Side-chain substitutions in a nanobody against a heavy-metal-associated domain

The surface covered by this nanobody combines the face of a β-sheet with a stretch near the N-terminus of its target, a heavy-metal-associated domain-containing protein from Alkalihalobacillus. All structures here are computed, and each effect on binding is a judgment of a modelled interface rather than a measurement.

Target sequence: MGILIERMCGVEERCEMVEETTIAIKGMTSYQCHSTIRSALLDLAGVFAVEIYLDEEKGVITYDENKVSINELTSLIQRKGYDVE

Starting nanobody: EVQLVESGGGLVQPGGSLRLSCAASGYIPSHWVMGWYRQAPGKGREFVAAIIGNKLPFYADSVKGRFTISRDNSKNTVYLQMNSLRAEDTAVYYCAAWRVKSDTPDYWGQGTQVTVSS

A model of the two together, with the target as the first chain:
Amino acid sequence: MGILIERMCGVEERCEMVEETTIAIKGMTSYQCHSTIRSALLDLAGVFAVEIYLDEEKGVITYDENKVSINELTSLIQRKGYDVE
Amino acid sequence: EVQLVESGGGLVQPGGSLRLSCAASGYIPSHWVMGWYRQAPGKGREFVAAIIGNKLPFYADSVKGRFTISRDNSKNTVYLQMNSLRAEDTAVYYCAAWRVKSDTPDYWGQGTQVTVSS
Repeated sequence: MGILIERMCGVEERCEMVEETTIAIKGMTSYQCHSTIRSALLDLAGVFAVEIYLDEEKGVITYDENKVSINELTSLIQRKGYDVE
Repeated sequence: EVQLVESGGGLVQPGGSLRLSCAASGYIPSHWVMGWYRQAPGKGREFVAAIIGNKLPFYADSVKGRFTISRDNSKNTVYLQMNSLRAEDTAVYYCAAWRVKSDTPDYWGQGTQVTVSS
């Protein structure tokens, strides 16, 4: 959780639910892969934002840690046929 | 380097509405926060509203229910719909962008003046 976001929230419990994670994603060879992974992750309840960086082989995900876990995020990516880490 | 450019400010009567826009000169990743601050004469810059992606907004208590933030990531643009404007909303409104984990905004706009007066 970023300090600036904590200052903007009136209820600290809400702010503590917002997390950002970076996941290494291997095997992304086109922006069609980008679109598929991004859309799948954004469909999960609790995922607020997804940015796929093809050149850097990573995805950055902003999510509610009380609604979705990192394991659920990585499992989804793996089910789409991509290696994580 | 990204530049943020605000527009939509002006003079409006109390109870009126304005819609501010802030366009980025380059891509702002969707996981970055975009938002608005304002500064009235003789006062410090204060938080107004922010949004993560296009899904999770935050508002200062003083503007809740009157202001609505939205974001179009495909246009690199954030909007602030300001309704039921009051004299105390008079300020220069600044667009800002930052990473979720940042202590302070990474980018600032030049500001747009909003004046609420009869």

Numbering runs sequentially along each chain rather than following an antibody scheme. Substitutions are always in the binder, and each candidate is made from and compared with the working design, the best so far.

1. The first candidate combines p.Tyr27Gly, p.Ser30His and p.Tyr59Val. In CDR1, Tyr27 and Ser30 hydrogen-bond to target Glu51, and Ser30 also to the target's Val50 backbone; Tyr59 in CDR2 grazes target Met8. The variant is predicted to bind less avidly than the working design and is set aside. His30 keeps the Glu51 bonds and reaches target Arg38, but the Val50 bond goes, and Gly27 and Val59 make no lasting contact. A thinner hydrogen-bond network may be responsible.

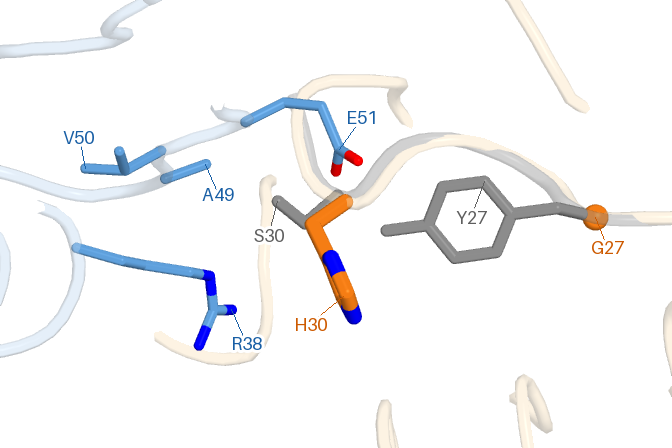
The p.Ser30His and p.Tyr27Gly sites near target Arg38, Val50 and Glu51, with old side chains gray, new ones orange and target residues blue. In every panel, a dashed line is a polar contact in that particular model; the text counts only contacts that most of the models share.

2. The substitution p.His31Phe replaces a CDR1 residue that lies against target Glu51, Tyr53 and Val60 and hydrogen-bonds to that tyrosine. The variant is expected to show stronger binding, and it becomes the working design. Phe31 keeps those neighbors and adds target Glu20, while binder Tyr27 takes over the bond to Tyr53 and binder Arg99 pairs with Glu20. A nonpolar ring seems to suit this patch of sheet better than imidazole.

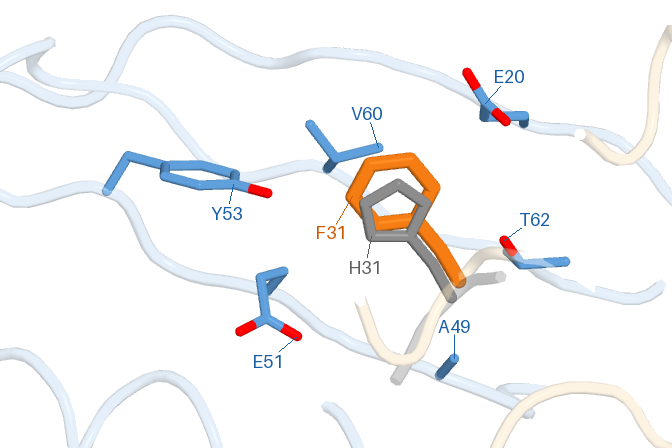
The p.His31Phe site with target Glu20, Glu51, Tyr53 and Val60.

3. In CDR3, p.Asp103Arg replaces a residue that touches target Ile3 and hydrogen-bonds to its backbone. This charge reversal is predicted to weaken binding and is not kept. Arg103 leaves Ile3 and lies against target Arg7, where like charges probably repel.

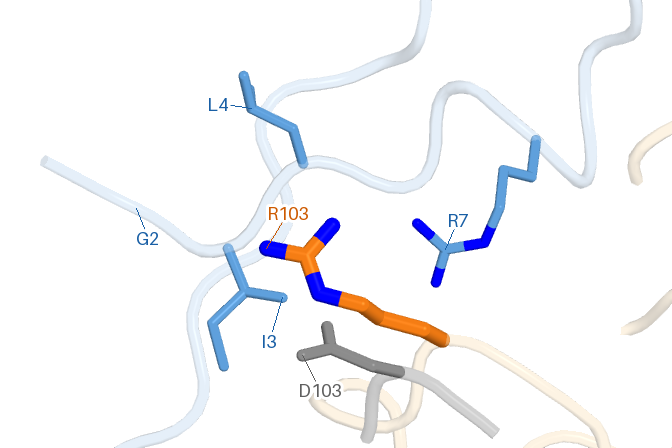
The p.Asp103Arg site with target Ile3 and Arg7.

4. Next come p.Phe31His, p.Val33Pro and p.Asp103Arg together. Phe31 rests on the target's sheet, Val33 brushes target Ile5, and Asp103 bonds to target Ile3. As modelled, the combination probably impairs binding severely and is dropped. No reliable pose emerges. Two of the changes are individually unfavorable in the comparisons above, and proline may also distort the backbone.

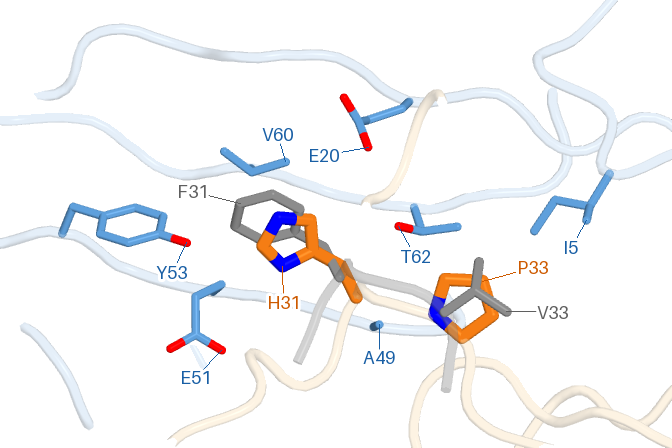
The p.Phe31His and p.Val33Pro sites with target Ile5, Glu51, Tyr53 and Val60.

5. This candidate carries p.Phe31Tyr with two CDR2 substitutions, p.Ala50Met and p.Leu56Tyr. Phe31 covers the sheet around target Val60, Ala50 touches target Met8, and Leu56 meets target Glu16 and Phe48. One would expect the variant to bind more weakly, so it is discarded. Tyr31 adds a hydrogen bond to target Thr62, Met50 reaches target Leu4, and Tyr56 bonds to the target's Val47 backbone. However, the pose shifts and binder Lys55 loses target Leu42 and Phe48, suggesting that the added bulk displaces useful contacts.

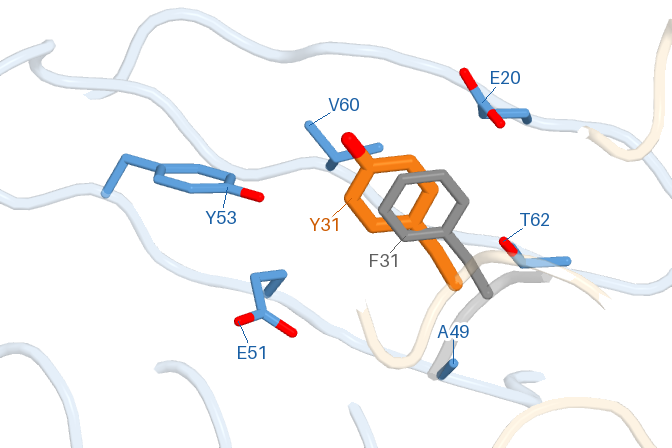
The p.Phe31Tyr site with target Glu20, Tyr53, Val60 and Thr62.

6. The substitutions p.Ser30Leu, p.Leu56Val and p.Val100Leu span all three CDRs. Ser30 bonds to target Val50 and Glu51, and Leu56 touches target Glu16 and Phe48. Val100 contacts target Ile5 and Val18 and shares a backbone bond with target Gly2. Note that this set is expected to weaken the complex greatly; it is not retained. The model finds no convincing pose. Loss of the serine hydroxyl is a plausible cause, though not an isolated one.

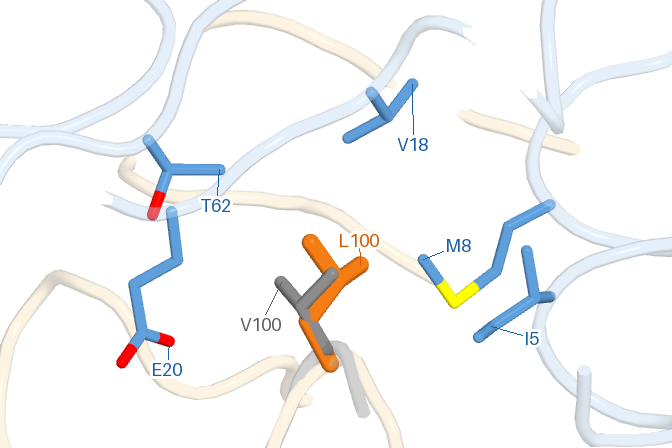
The p.Val100Leu site with target Ile5, Met8 and Val18.

7. In CDR2, p.Phe58His alters a ring resting on target Ile5 and Met8. The variant is predicted to bind less avidly, and Phe58 stays. Histidine touches the same pair, but binder Ala50 and Trp98 lose Met8. The more polar ring probably supports this hydrophobic cluster less well, despite a new salt bridge from binder Lys101 to target Glu19.

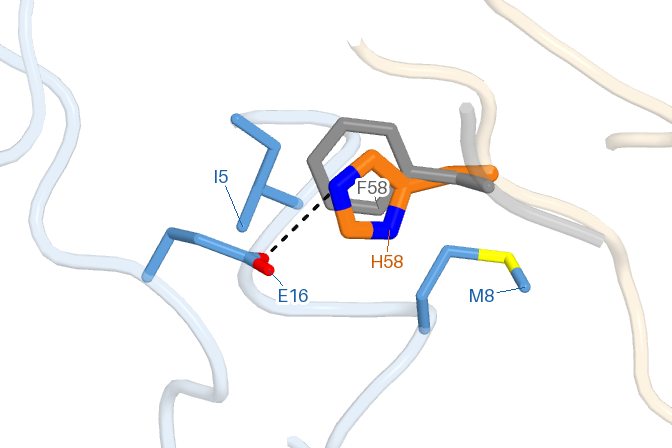
The p.Phe58His site with target Ile5, Met8 and Glu16.

8. The substitution p.Ser102Gly removes the side chain of a CDR3 residue that only skims target Gly2, Ile3 and Leu4. The variant is expected to show weaker binding and is set aside. Gly102 forms a backbone bond with Leu4, yet binder Ile52 and Val100 both leave target Val18. Greater loop flexibility might loosen that packing.

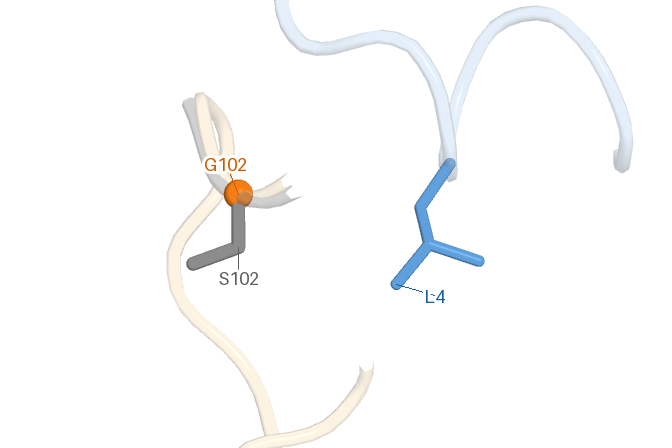
The p.Ser102Gly site with target Leu4.

9. This candidate joins p.Phe31Glu, p.Ile52Val and p.Arg99Thr. Phe31 lies by target Glu20 and Glu51, Ile52 touches target Val18 and Thr62, and Arg99 forms a salt bridge with Glu20. These changes are predicted to weaken binding sharply and are not kept. No pose can be trusted, but adding an acid beside two glutamates while removing a positive partner would plausibly be costly.

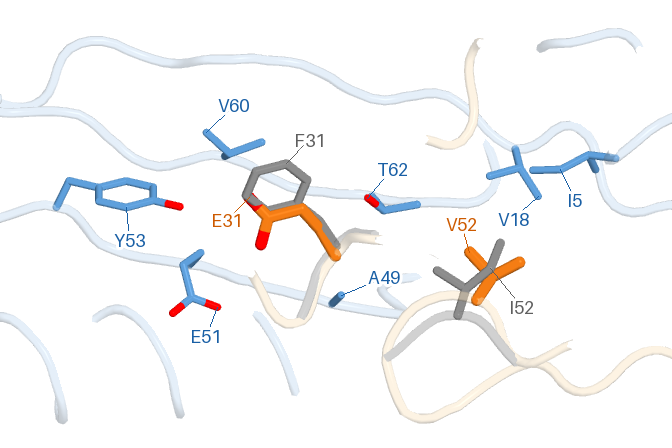
The p.Phe31Glu and p.Ile52Val sites, overlaid on the earlier pose, with target Val18, Glu51, Val60 and Thr62.

10. Here p.Pro29Tyr, p.Lys55Ser and p.Thr104Gly are combined. Pro29 lightly meets target Glu51 and Tyr53, and Thr104 target Leu4. Lys55 in CDR2 lies on target Phe48 and bonds to the target's Leu42 backbone. As computed, the set probably impairs binding greatly and is dropped. The pose is unresolved; serine may be too short to replace lysine, and the other changes may alter loop shape.

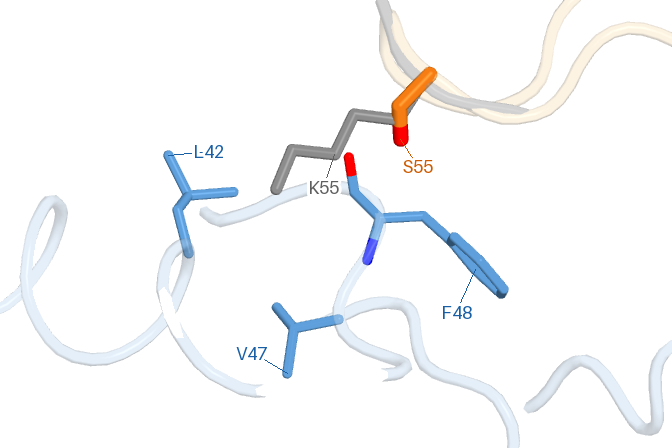
The p.Lys55Ser site, overlaid on the earlier pose, with target Leu42, Val47 and Phe48.

11. The next pair is p.Pro57Gln and p.Val100Trp. Pro57 in CDR2 has no persistent contact, whereas Val100 in CDR3 meets target Gly2, Ile5 and Val18. One would expect this variant to bind more tightly, and it becomes the working design. Trp100 spreads over target Met8, Cys15 and Val18, and the Gln57 backbone bonds to target Arg14. The pose shifts, bringing binder framework residues Tyr37 and Arg45 against target Leu4 to Glu6. Broader hydrophobic burial and new backbone bonds may both help, but the two substitutions cannot be credited separately.

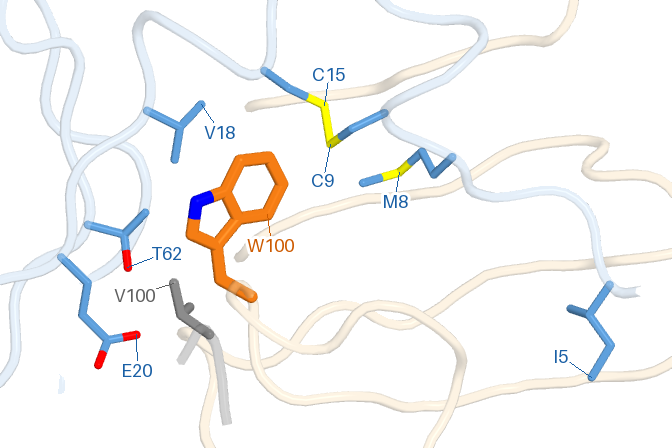
The p.Val100Trp site with target Met8, Cys9, Cys15 and Val18.

12. The substitutions p.Tyr27Lys and p.Trp100Arg replace two aromatic residues. Tyr27 packs against and bonds to target Glu51 and Tyr53, and Trp100 covers target Met8, Cys15 and Val18. Note that the pair is expected to weaken the complex greatly; it is discarded. Lys27 forms a salt bridge with Glu51, and Arg100 holds on to Val18 but leaves Met8 and Cys15. The pose moves and binder Tyr37 disengages. The new polar bonds apparently cannot replace the lost packing.

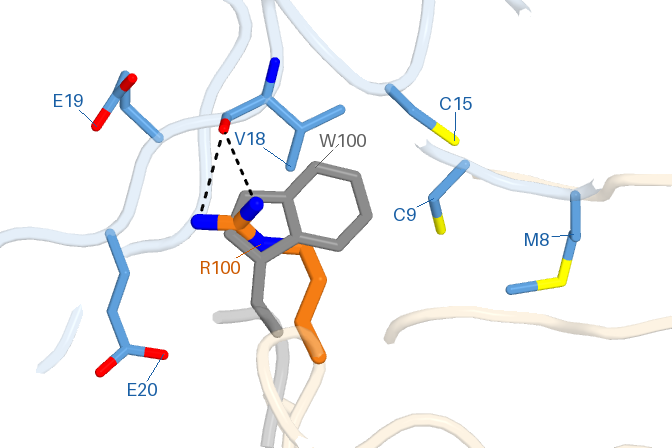
The p.Trp100Arg site with target Met8, Cys15, Val18 and Glu20.

13. This candidate contains p.Tyr27Lys, p.Phe31Arg and p.Arg99Lys. Both rings contact target Glu51 and Tyr53, while Arg99 now has no stable partner. The variant is predicted to bind less avidly and is not retained. Arg31 pairs with target Glu20, but neither lysine engages and binder Ser30 loses its bond to target Val50. Matching the sheet's negative charges seems insufficient.

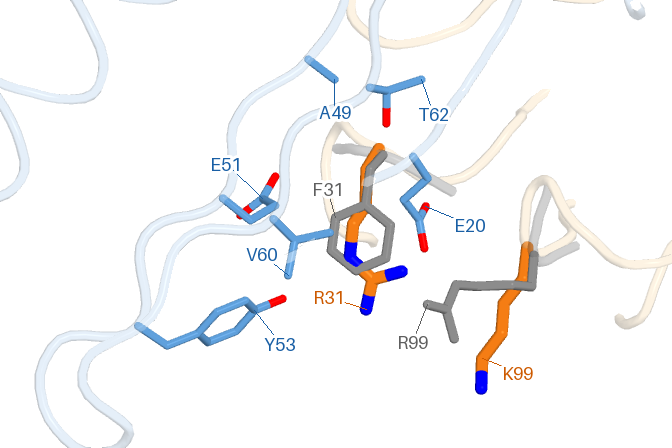
The p.Phe31Arg and p.Arg99Lys sites with target Glu20, Glu51 and Val60.

14. Now p.Tyr27Ala, p.Phe31Val and p.Lys55Arg come together. Tyr27 and Phe31 again start on target Glu51 and Tyr53, and Lys55 on target Leu42 and Phe48. The variant is expected to show stronger binding, and it becomes the working design. Ala27 makes no lasting contact, and Val31 nestles among target Ala49, Val50, Glu51 and Val60. Arg55 packs against Leu42 and Phe48 and bonds to the target backbone at both Leu42 and Val47. Its guanidinium may suit these backbone carbonyls, although its share of the gain is unknown. Neither ring appears indispensable.

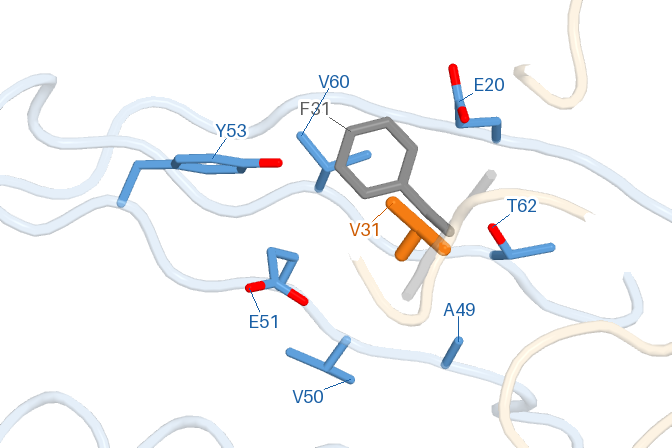
The p.Phe31Val site with target Ala49, Val50, Glu51 and Val60.

15. The pair p.Pro29His and p.Tyr59Ala alters a proline lying on target Glu51 and a tyrosine grazing target Glu12. These changes are predicted to weaken binding severely and are not kept. No credible pose results. Such modest contacts do not explain the loss, which may instead involve the binder's own shape.

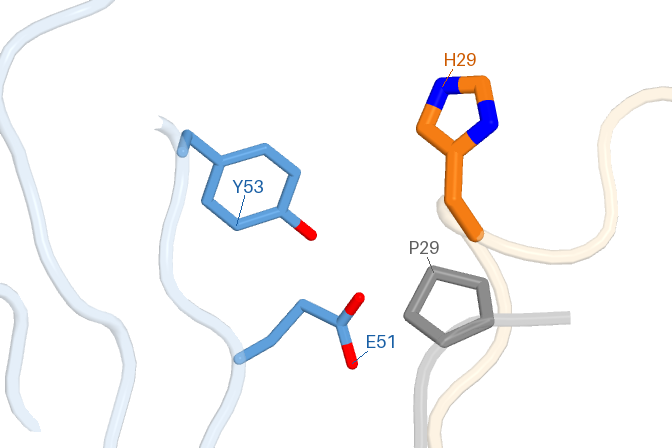
The p.Pro29His site, overlaid on the earlier pose, with target Glu51 and Tyr53.

16. The substitution p.Arg55Val replaces the residue that touches target Phe48 and bonds to the target backbone at Leu42 and Val47. As modelled, it probably impairs binding, and Arg55 stays. Valine retains only the Phe48 contact, suggesting that reach and hydrogen-bond donors matter here.

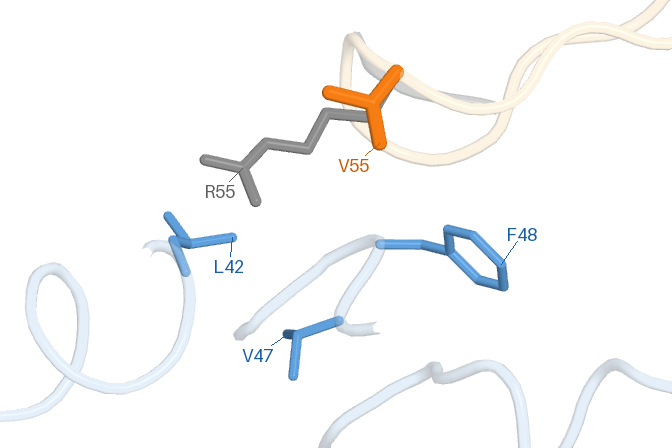
The p.Arg55Val site with target Leu42, Val47 and Phe48.

17. The substitution p.Asp103Glu lengthens an acid that now only brushes target Arg7. One would expect the variant to bind about as tightly as the working design, which is left unchanged. Glu103 is equally peripheral and preserves the charge, which probably explains the tolerance.

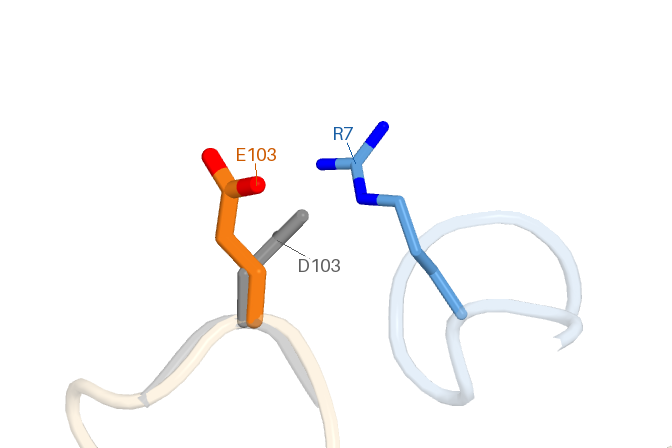
The p.Asp103Glu site with target Arg7.

The best design overall is candidate 14, which differs from the start by p.Tyr27Ala, p.His31Val, p.Lys55Arg, p.Pro57Gln and p.Val100Trp. It is predicted to bind far better than the starting nanobody, with moderate confidence in the modelled interface.

Final nanobody: EVQLVESGGGLVQPGGSLRLSCAASGAIPSVWVMGWYRQAPGKGREFVAAIIGNRLQFYADSVKGRFTISRDNSKNTVYLQMNSLRAEDTAVYYCAAWRWKSDTPDYWGQGTQVTVSS

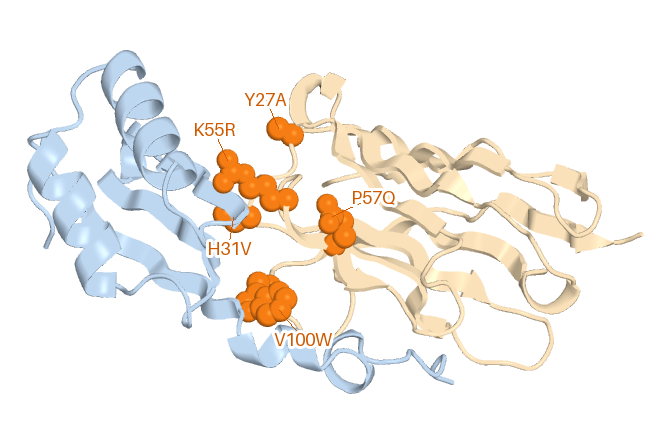
The final complex, with the target pale blue, the binder pale orange and side chains that differ from the start shown as orange spheres.

On the target's sheet, the predictions favor a small hydrogen-bonding residue at binder position 30, facing Val50 and Glu51, and a nonpolar one at 31, over Val60. At 55 they favor a long donor such as arginine, able to cross target Phe48 and reach the Leu42 and Val47 backbones. Around target Met8, Cys15 and Val18, they favor hydrophobic aromatics at binder positions 58 and 100. Gln57 and the framework residues Tyr37, Arg45 and Phe47 add hydrogen bonds involving backbone atoms. The models argue against a positive charge at binder position 103 near target Arg7, histidine at 58 and glycine at 102. Less certainly, because these changes came in combinations, they also disfavor charged residues at 31 or 100 and the loss of Ser30 or Pro29.